# Mutating a minibinder against a CDGSH-type zinc finger protein

The target was a bacterial iron-binding zinc finger CDGSH type domain-containing protein.

Target sequence: MCKDAVVFENKPKGVTLDAWIPYYICSCGRSEGGVFCDGSHEGTSCLPKKVIVEKTKQYHICMCKTSKNFPFCDGTHSIYTDEDIKKNIKP

Starting binder sequence: SINFKKHKKELLRLFERIALLLERIIKNGDESLMKEIVRLMKEAKALLSEKDQKEMVRFLQENAPDKHIDYEKHLRVIEKIIEMIENQ

Co-folded model of the target and the binder:
């Protein structure tokens, strides 16, 4: 995980990803919706995570940006409080 | 190593339509056409065996751009798939 990442949200988000479609998952926590890259990583050490799934279904996307199975939730979000959400994290 | 032969004509039609829609996105910026591209991709996927579906995922992981959506590069990947189908 990149050093410049901020916690966007302290719970995962369910997102339907379609098979064979490349998605670019925000790793920095600064994108507007928190899930997909919108260029907000520029100027940080963070790069979006390219993901292509085998099956169309709902996936639980890491919003805290520190999952060990990034971009998918692994429960790490549970260590964060509301104070950790991006408004409290300084460069 | 992906086997396109069983449904060659339909797969070719589907990927050629996807390529056309990508060209329109590049020219006009009409990203709403992505919904139809997704639908066509699902149709193409259903025509392949599970083994070939997984091989297509590996192909796309190796060939799709790494940083962000780049419609011109996506079009080039689709054109490569069309060539692969035509050569079988």
């Amino acid at each position: 995980m990149c050093k410049d990442a901020v916690v966007f949200e302290n719970k995962p988000k369910g997102v339907t990803l379609d098979a064979w479609i490349p998605y670019y998952i925000c790793s920095c926590g600064r994108s507007e919706g928190g899930v997909f890259c919108d260029g907000s990583h520029e100027g940080t050490s963070c790069l979006p995570k390219k993901v292509i799934v085998e099956k169309t279904k709902q996936y639980h996307i890491c919003m805290c940006k520190t999952s060990k199975n990034f971009p998918f939730c692994d429960g790490t979000h549970s260590i964060y409080t509301d104070e950790d959400i991006k408004k409290n994290i300084k460069p | 190593s992906i086997n396109f032969k069983k449904h060659k004509k339909e797969l070719l039609r589907l990927f050629e339509r996807i390529a056309l829609l990508l060209e329109r996105i590049i020219k006009n910026g009409d990203e709403s056409l992505m919904k139809e591209i997704v639908r066509l991709m699902k149709e193409a996927k259903a025509l392949l065996s599970e083994k070939d579906q997984k091989e297509m995922v590996r192909f796309l992981q190796e060939n799709a751009p790494d940083k962000h959506i780049d419609y011109e590069k996506h079009l080039r990947v689709i054109e490569k798939i069309i060539e692969m189908i035509e050569n079988q």

Nothing was tested at the bench, so every structure and every effect on binding is a model's prediction.

## 1. P65E/H74R

The P65E/H74R mutant ranked about level with the starting design, which remained the incumbent. In a binder loop, Pro65 had made a backbone hydrogen bond to target Tyr24. Glutamate kept it, added packing and hydrogen bonding there, and bonded to the backbone of target Lys50. In helix 4, Arg74 lay against target Pro22 as histidine had, and also hydrogen-bonded to its backbone. Binder Lys42 reached target Thr56, but binder Leu60 and Ala64 lost hydrophobic contacts, perhaps cancelling the gains.

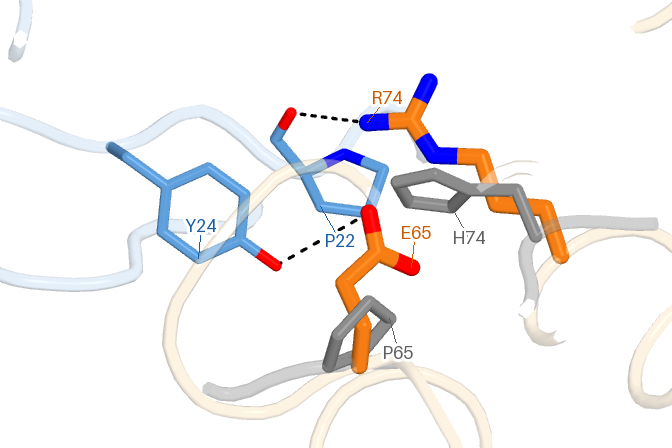
P65E/H74R beside target Pro22 and Tyr24, with old side chains in gray, new ones in orange and target residues in blue. Here and below, any dashes link polar atoms that lie close in one sampled model; only those that persist from model to model count as bonds in the text.

## 2. L60M/A64V

L60M/A64V scored much like the incumbent and was not kept. In binder helix 3, methionine took over leucine's packing against target Trp20 and Ile52. In the following loop, Val64 retained alanine's contact with target Pro22 and backbone bond to Lys50, while extending its packing to Lys50 and Ile52. Both sites apparently accepted another nonpolar residue, though the extra contact brought no clear advantage.

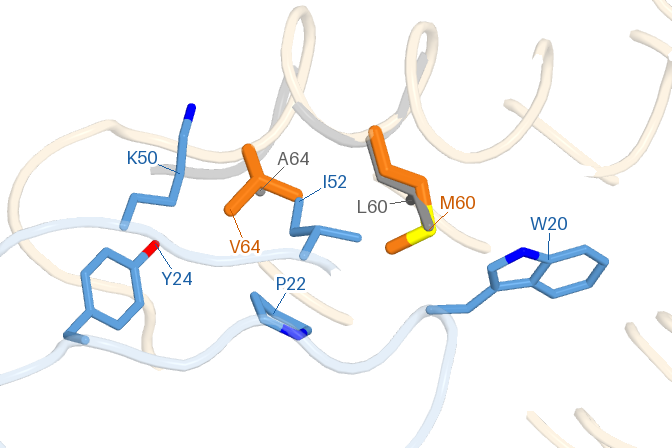
L60M/A64V with target Trp20, Pro22, Tyr24, Lys50 and Ile52.

## 3. K45A/V57L

By the model, K45A/V57L was far less likely to bind than the incumbent, and no reliable complex emerged. Lys45, in binder helix 2, had rested on target Ala19 and Trp20, and Val57, in helix 3, on target Glu54. Alanine may have left the tryptophan poorly covered, or leucine may have crowded its site.

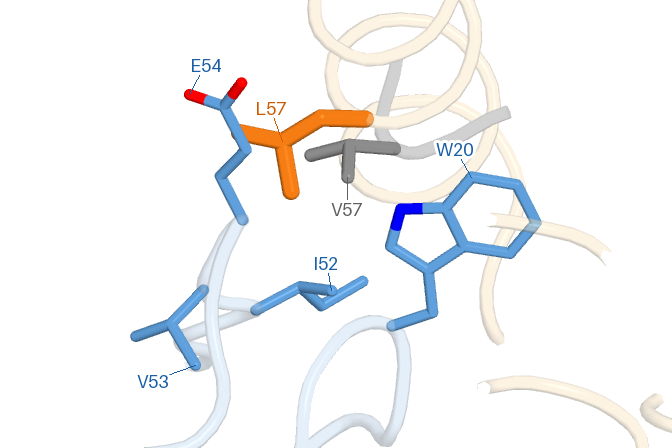
V57L among target Trp20, Ile52, Val53 and Glu54.

## 4. L48V/L60I

With L48V/L60I the ranking hardly moved, and the incumbent stayed. Valine in the binder's loop after helix 2 still packed against target Trp20, while Ile60 preserved leucine's contacts with Trp20 and Ile52. Binder Val57 now touched target Ile52 too. Branched aliphatic residues seemed fairly interchangeable at these two sites.

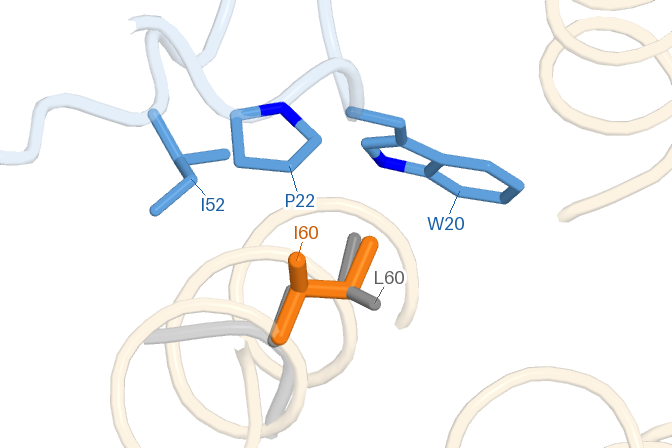
L60I with target Trp20, Pro22 and Ile52.

## 5. M56V/A64R

M56V/A64R scored far below the incumbent, and the model could not place it with confidence. Met56, in binder helix 3, had lain against target Trp20; valine is shorter and less suited to a helix. Arginine at 64 brought a long, positive side chain to a site beside target Pro22 and Lys50. Either change could have been responsible.

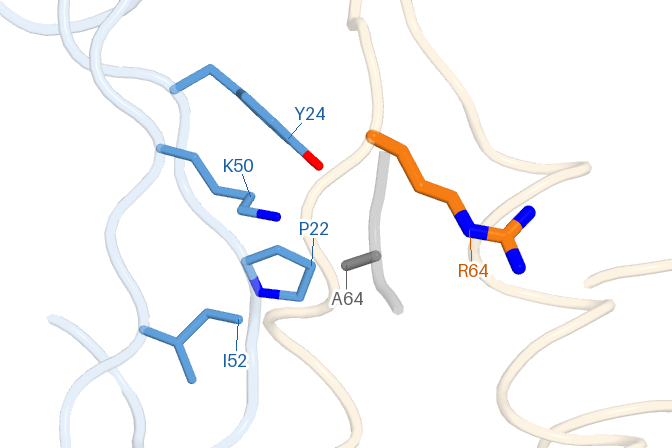
A64R laid onto the earlier design's pose, with target Pro22, Tyr24, Lys50 and Ile52.

## 6. A44G/D66I

The A44G/D66I mutant ranked far worse than the incumbent and had no dependable binding pose. Binder Ala44 had only grazed target Trp20, but glycine could have loosened helix 2. Isoleucine replaced the loop's Asp66, which had formed a salt bridge with target Lys50, putting a hydrocarbon where a polar partner had been.

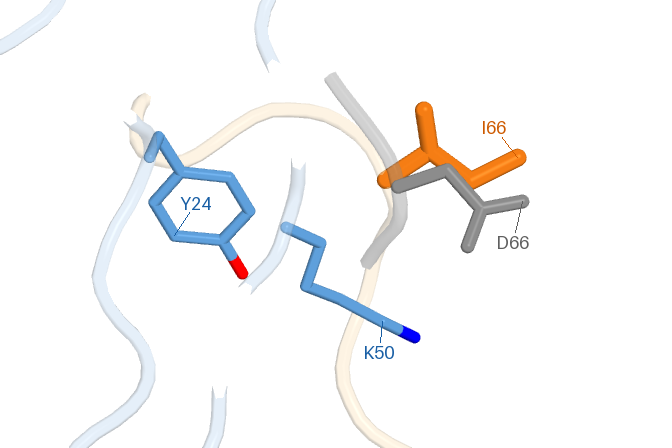
D66I beside target Tyr24 and Lys50.

## 7. K42F/V57N

K42F/V57N also fell far below the incumbent, with its placement unresolved. In binder helix 2, Lys42 had packed against target Asp18 and paired with its charge, a pairing phenylalanine cannot make. Asparagine exchanged the nonpolar surface that Val57 had offered target Glu54 for an amide that favors helices poorly. Their effects could not be separated.

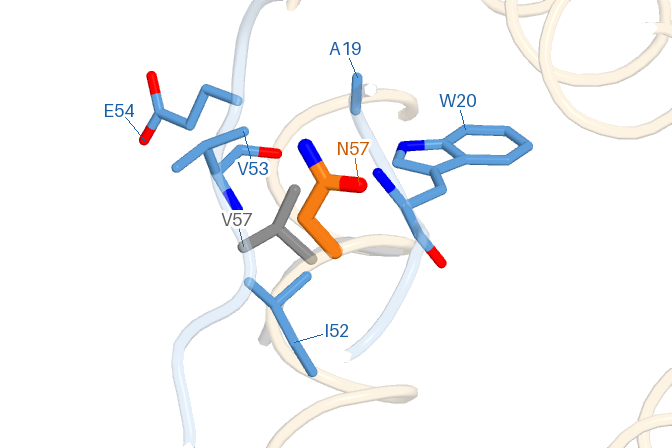
V57N laid onto the earlier design's pose, with target Ala19, Trp20, Ile52, Val53 and Glu54.

## 8. A44Y/P65D

The model judged A44Y/P65D much less likely to bind than the incumbent and found no convincing complex. Tyrosine may have been too bulky for the place of binder Ala44, at the edge of target Trp20. Aspartate may have altered the loop in which Pro65 bonded to target Tyr24, although mutant 1 had tolerated an acidic residue there.

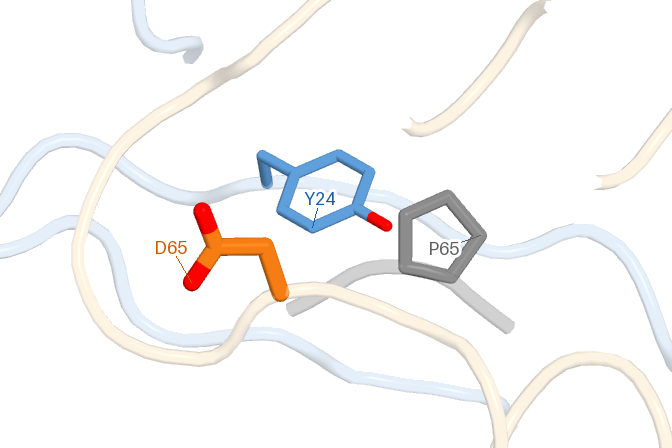
P65D next to target Tyr24.

## 9. L60I/D66R

L60I/D66R ranked worse than the incumbent. Arg66 lost aspartate's salt bridge and merely brushed target Tyr24 and Lys50. Ile60 held target Trp20 but not Ile52, which binder Val57 now touched, and binder Gln53 stopped packing on Trp20. Since L60I had been tolerated in mutant 4, the positive charge facing target Lys50 was the likelier cause.

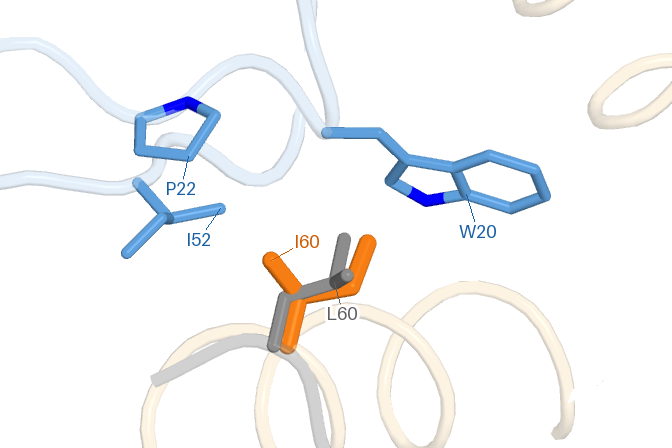
L60I alongside target Trp20, Pro22 and Ile52.

## 10. M56F/L60A

M56F/L60A scored far below the incumbent and yielded no trustworthy pose. Both binder positions had packed against target Trp20, with Leu60 also reaching Ile52. A rigid ring replaced the flexible methionine while alanine removed most of the leucine, and added bulk at one site apparently could not make up for a gap at the other.

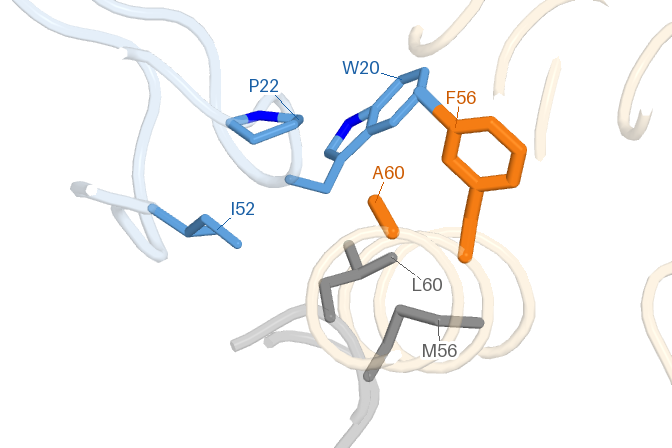
M56F/L60A with target Trp20, Pro22 and Ile52.

## 11. K42D/L48A

For K42D/L48A, predicted binding was far less likely than for the incumbent, and the binder's position was uncertain. Aspartate turned the salt bridge between binder Lys42 and target Asp18 into a probable repulsion. Alanine at 48 offered target Trp20 less surface than leucine or the tolerated valine. Both plausibly contributed.

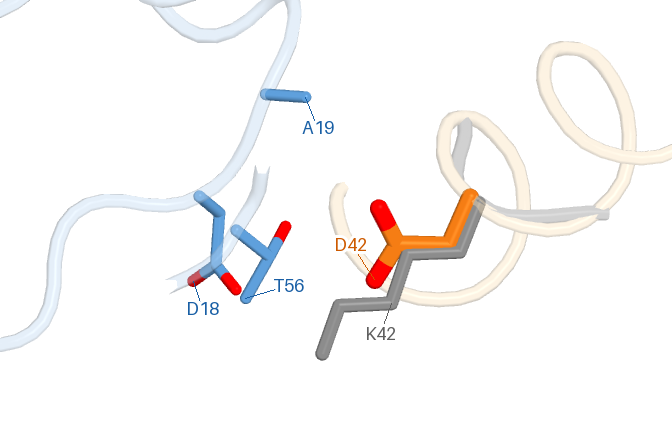
K42D laid onto the earlier design's pose, with target Asp18, Ala19 and Thr56.

## 12. F15M/D66E

The F15M/D66E mutant ranked below the incumbent. Glu66 maintained the salt bridge to target Lys50, while in binder helix 1, Met15 lost the faint contact that phenylalanine had made with target Trp20. These small differences did not explain the decline, which might instead have reflected packing within the binder.

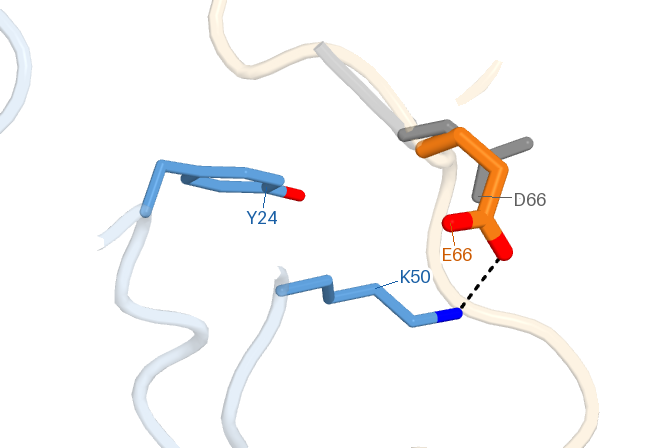
D66E beside target Tyr24 and Lys50.

## 13. K45H/K67Y

K45H/K67Y ranked better than the starting design and became the incumbent. His45 kept lysine's packing against target Ala19 and Trp20 and added a hydrogen bond to the backbone of target Glu54. In the binder's loop, Lys67 had only skimmed target Tyr24 and Pro48, whereas tyrosine settled against Leu47 and Pro48, a nonpolar patch suited to a ring.

Elsewhere, binder Glu50 formed a salt bridge and Gln53 a hydrogen bond with target Lys55. Binder Val57 reached target Ile52, although Ala64 left Pro22. The gain could not be assigned to either mutation alone.

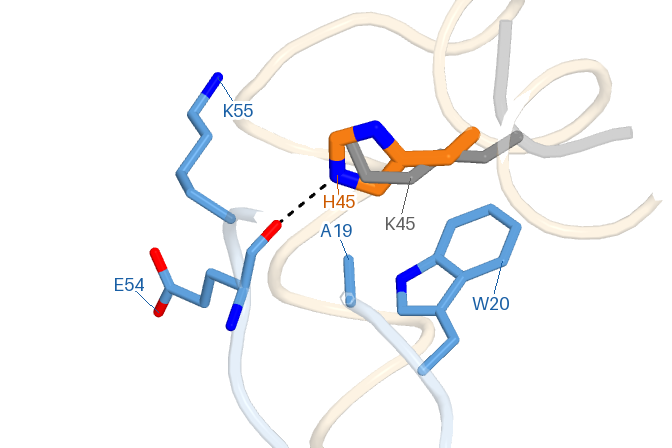
K45H with target Ala19, Trp20, Glu54 and Lys55.

## 14. M56Y/V57W

Against the new incumbent, M56Y/V57W scored far worse, and no confident complex formed. Binder Met56 had packed on target Trp20, and Val57 on target Ile52 and Glu54. Two large, adjacent aromatic residues probably overfilled this face of helix 3.

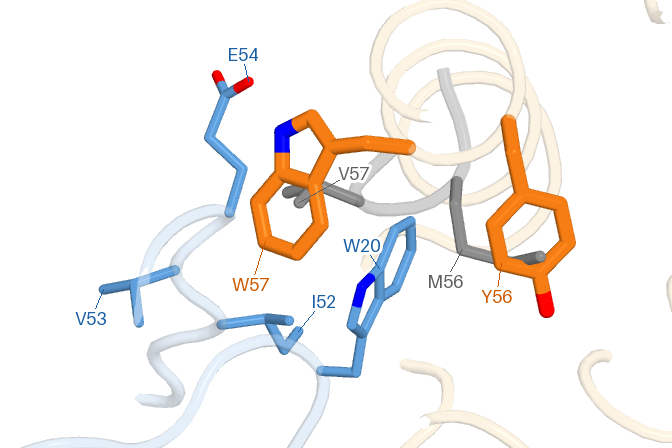
M56Y/V57W among target Trp20, Ile52, Val53 and Glu54.

## 15. V38I/A64L

By the model, V38I/A64L was more likely to bind than the incumbent and replaced it, carrying His45 and Tyr67 forward. In binder helix 2, Ile38 met target Asp18 and Ile21 as valine had, with a slightly larger side chain. Leu64 kept the backbone bond to target Lys50 and restored packing against Pro22. A closer nonpolar fit was a plausible reason, though valine at 64 had brought no clear gain in mutant 2, and neither mutation was tried alone.

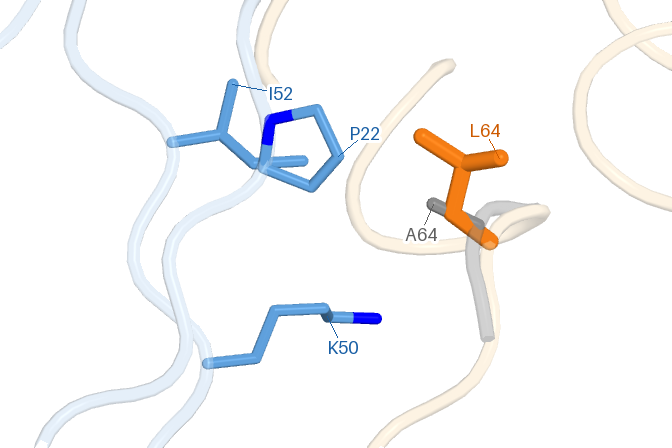
A64L with target Pro22, Lys50 and Ile52.

## 16. K54H/D66Q

K54H/D66Q scored on a par with the incumbent and was set aside. In binder helix 3, His54 retained lysine's packing against target Glu54 and added a hydrogen bond to it. Gln66 gave up the salt bridge, only lightly touching target Tyr24, Pro48 and Lys50. Either the new bond compensated or the salt bridge mattered little here.

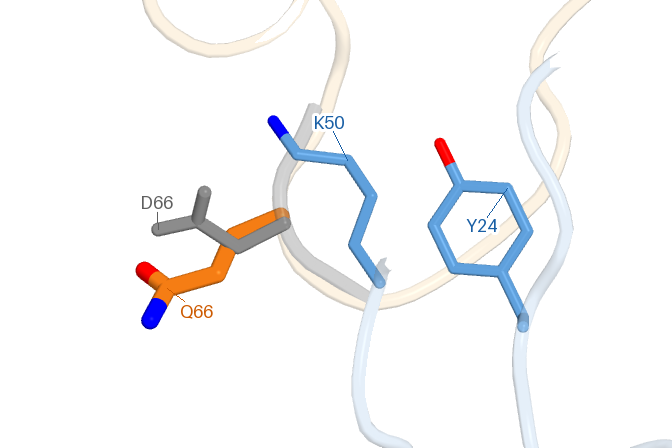
D66Q beside target Tyr24 and Lys50.

## 17. M56L/Y67M

The incumbent ranked above M56L/Y67M. Binder Leu56 still packed against target Trp20, and Met67 against target Leu47 and Pro48, so the contacts did not account for the drop. Shape may have mattered, since leucine lacks methionine's reach and methionine lacks tyrosine's flat face.

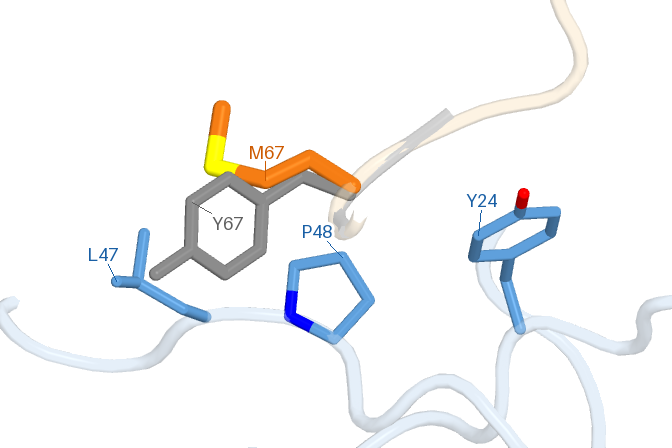
Y67M with target Tyr24, Leu47 and Pro48.

## 18. A44N/L60Y

A44N/L60Y ranked far worse than the incumbent. Binder Asn44 lost alanine's slight contact with target Trp20, and Tyr60 touched Trp20 but no longer Ile52. Binder His45 lost both its packing on target Ala19 and its bond to Glu54, while binder Gln53 lost its backbone bond to Trp20. Such spreading losses suggested that one or both substitutions had disturbed the seating of the helices.

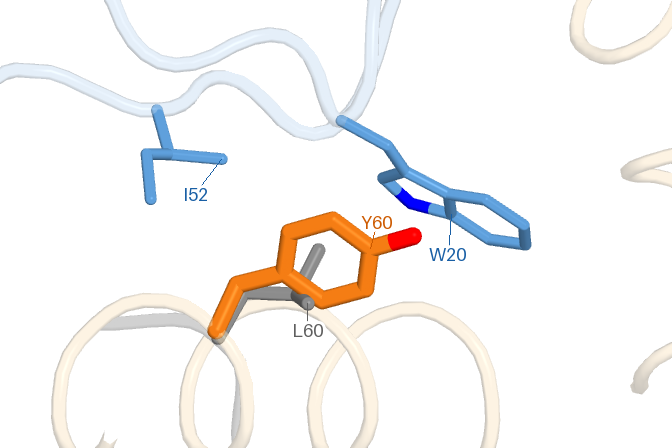
L60Y with target Trp20 and Ile52.

## 19. The final design and the target's preferences

The best design was mutant 15, carrying V38I/K45H/A64L/K67Y. It ranked far better than the start, and its interface was predicted with confidence.

Final binder sequence: SINFKKHKKELLRLFERIALLLERIIKNGDESLMKEIIRLMKEAHALLSEKDQKEMVRFLQENLPDYHIDYEKHLRVIEKIIEMIENQ

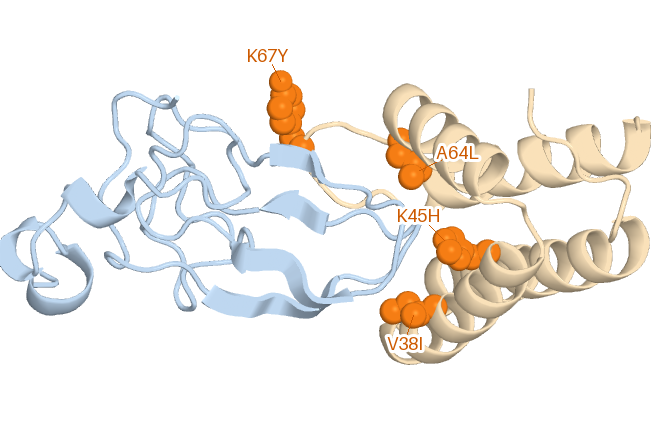
The whole final complex, with the target in pale blue, the binder in pale orange and the side chains that differ from the start as orange spheres.

The predictions favored a close-fitting enclosure of target Trp20 by binder His45, Leu48, Gln53, Met56 and Leu60. Medium-sized nonpolar residues suited 48 and 60, with valine tolerated at the former and methionine or isoleucine at the latter. Every mutant that replaced Ala44, Met56 or Val57 ranked worse, though each carried a second mutation.

Around this center, the model favored nonpolar side chains at binder 38 and 41 against target Ile21, leucine at 64 against Pro22, and tyrosine at 67 against Leu47 and Pro48. Backbone hydrogen bonds ran from binder 61 and 64 to target Lys50, and from 65 and 68 to Tyr24. Complementary charges paired binder Lys42 with target Asp18, binder Glu50 with target Lys55, and binder Asp66 with target Lys50, although neutral glutamine at 66 was tolerated alongside K54H.

The predictions argued against aromatic bulk at binder 44, 56, 57 or 60, against trimming 45, 48 or 60 to alanine, and against like charges facing target Asp18 or Lys50. They favored keeping the fit around target Trp20 while extending contact at its margins.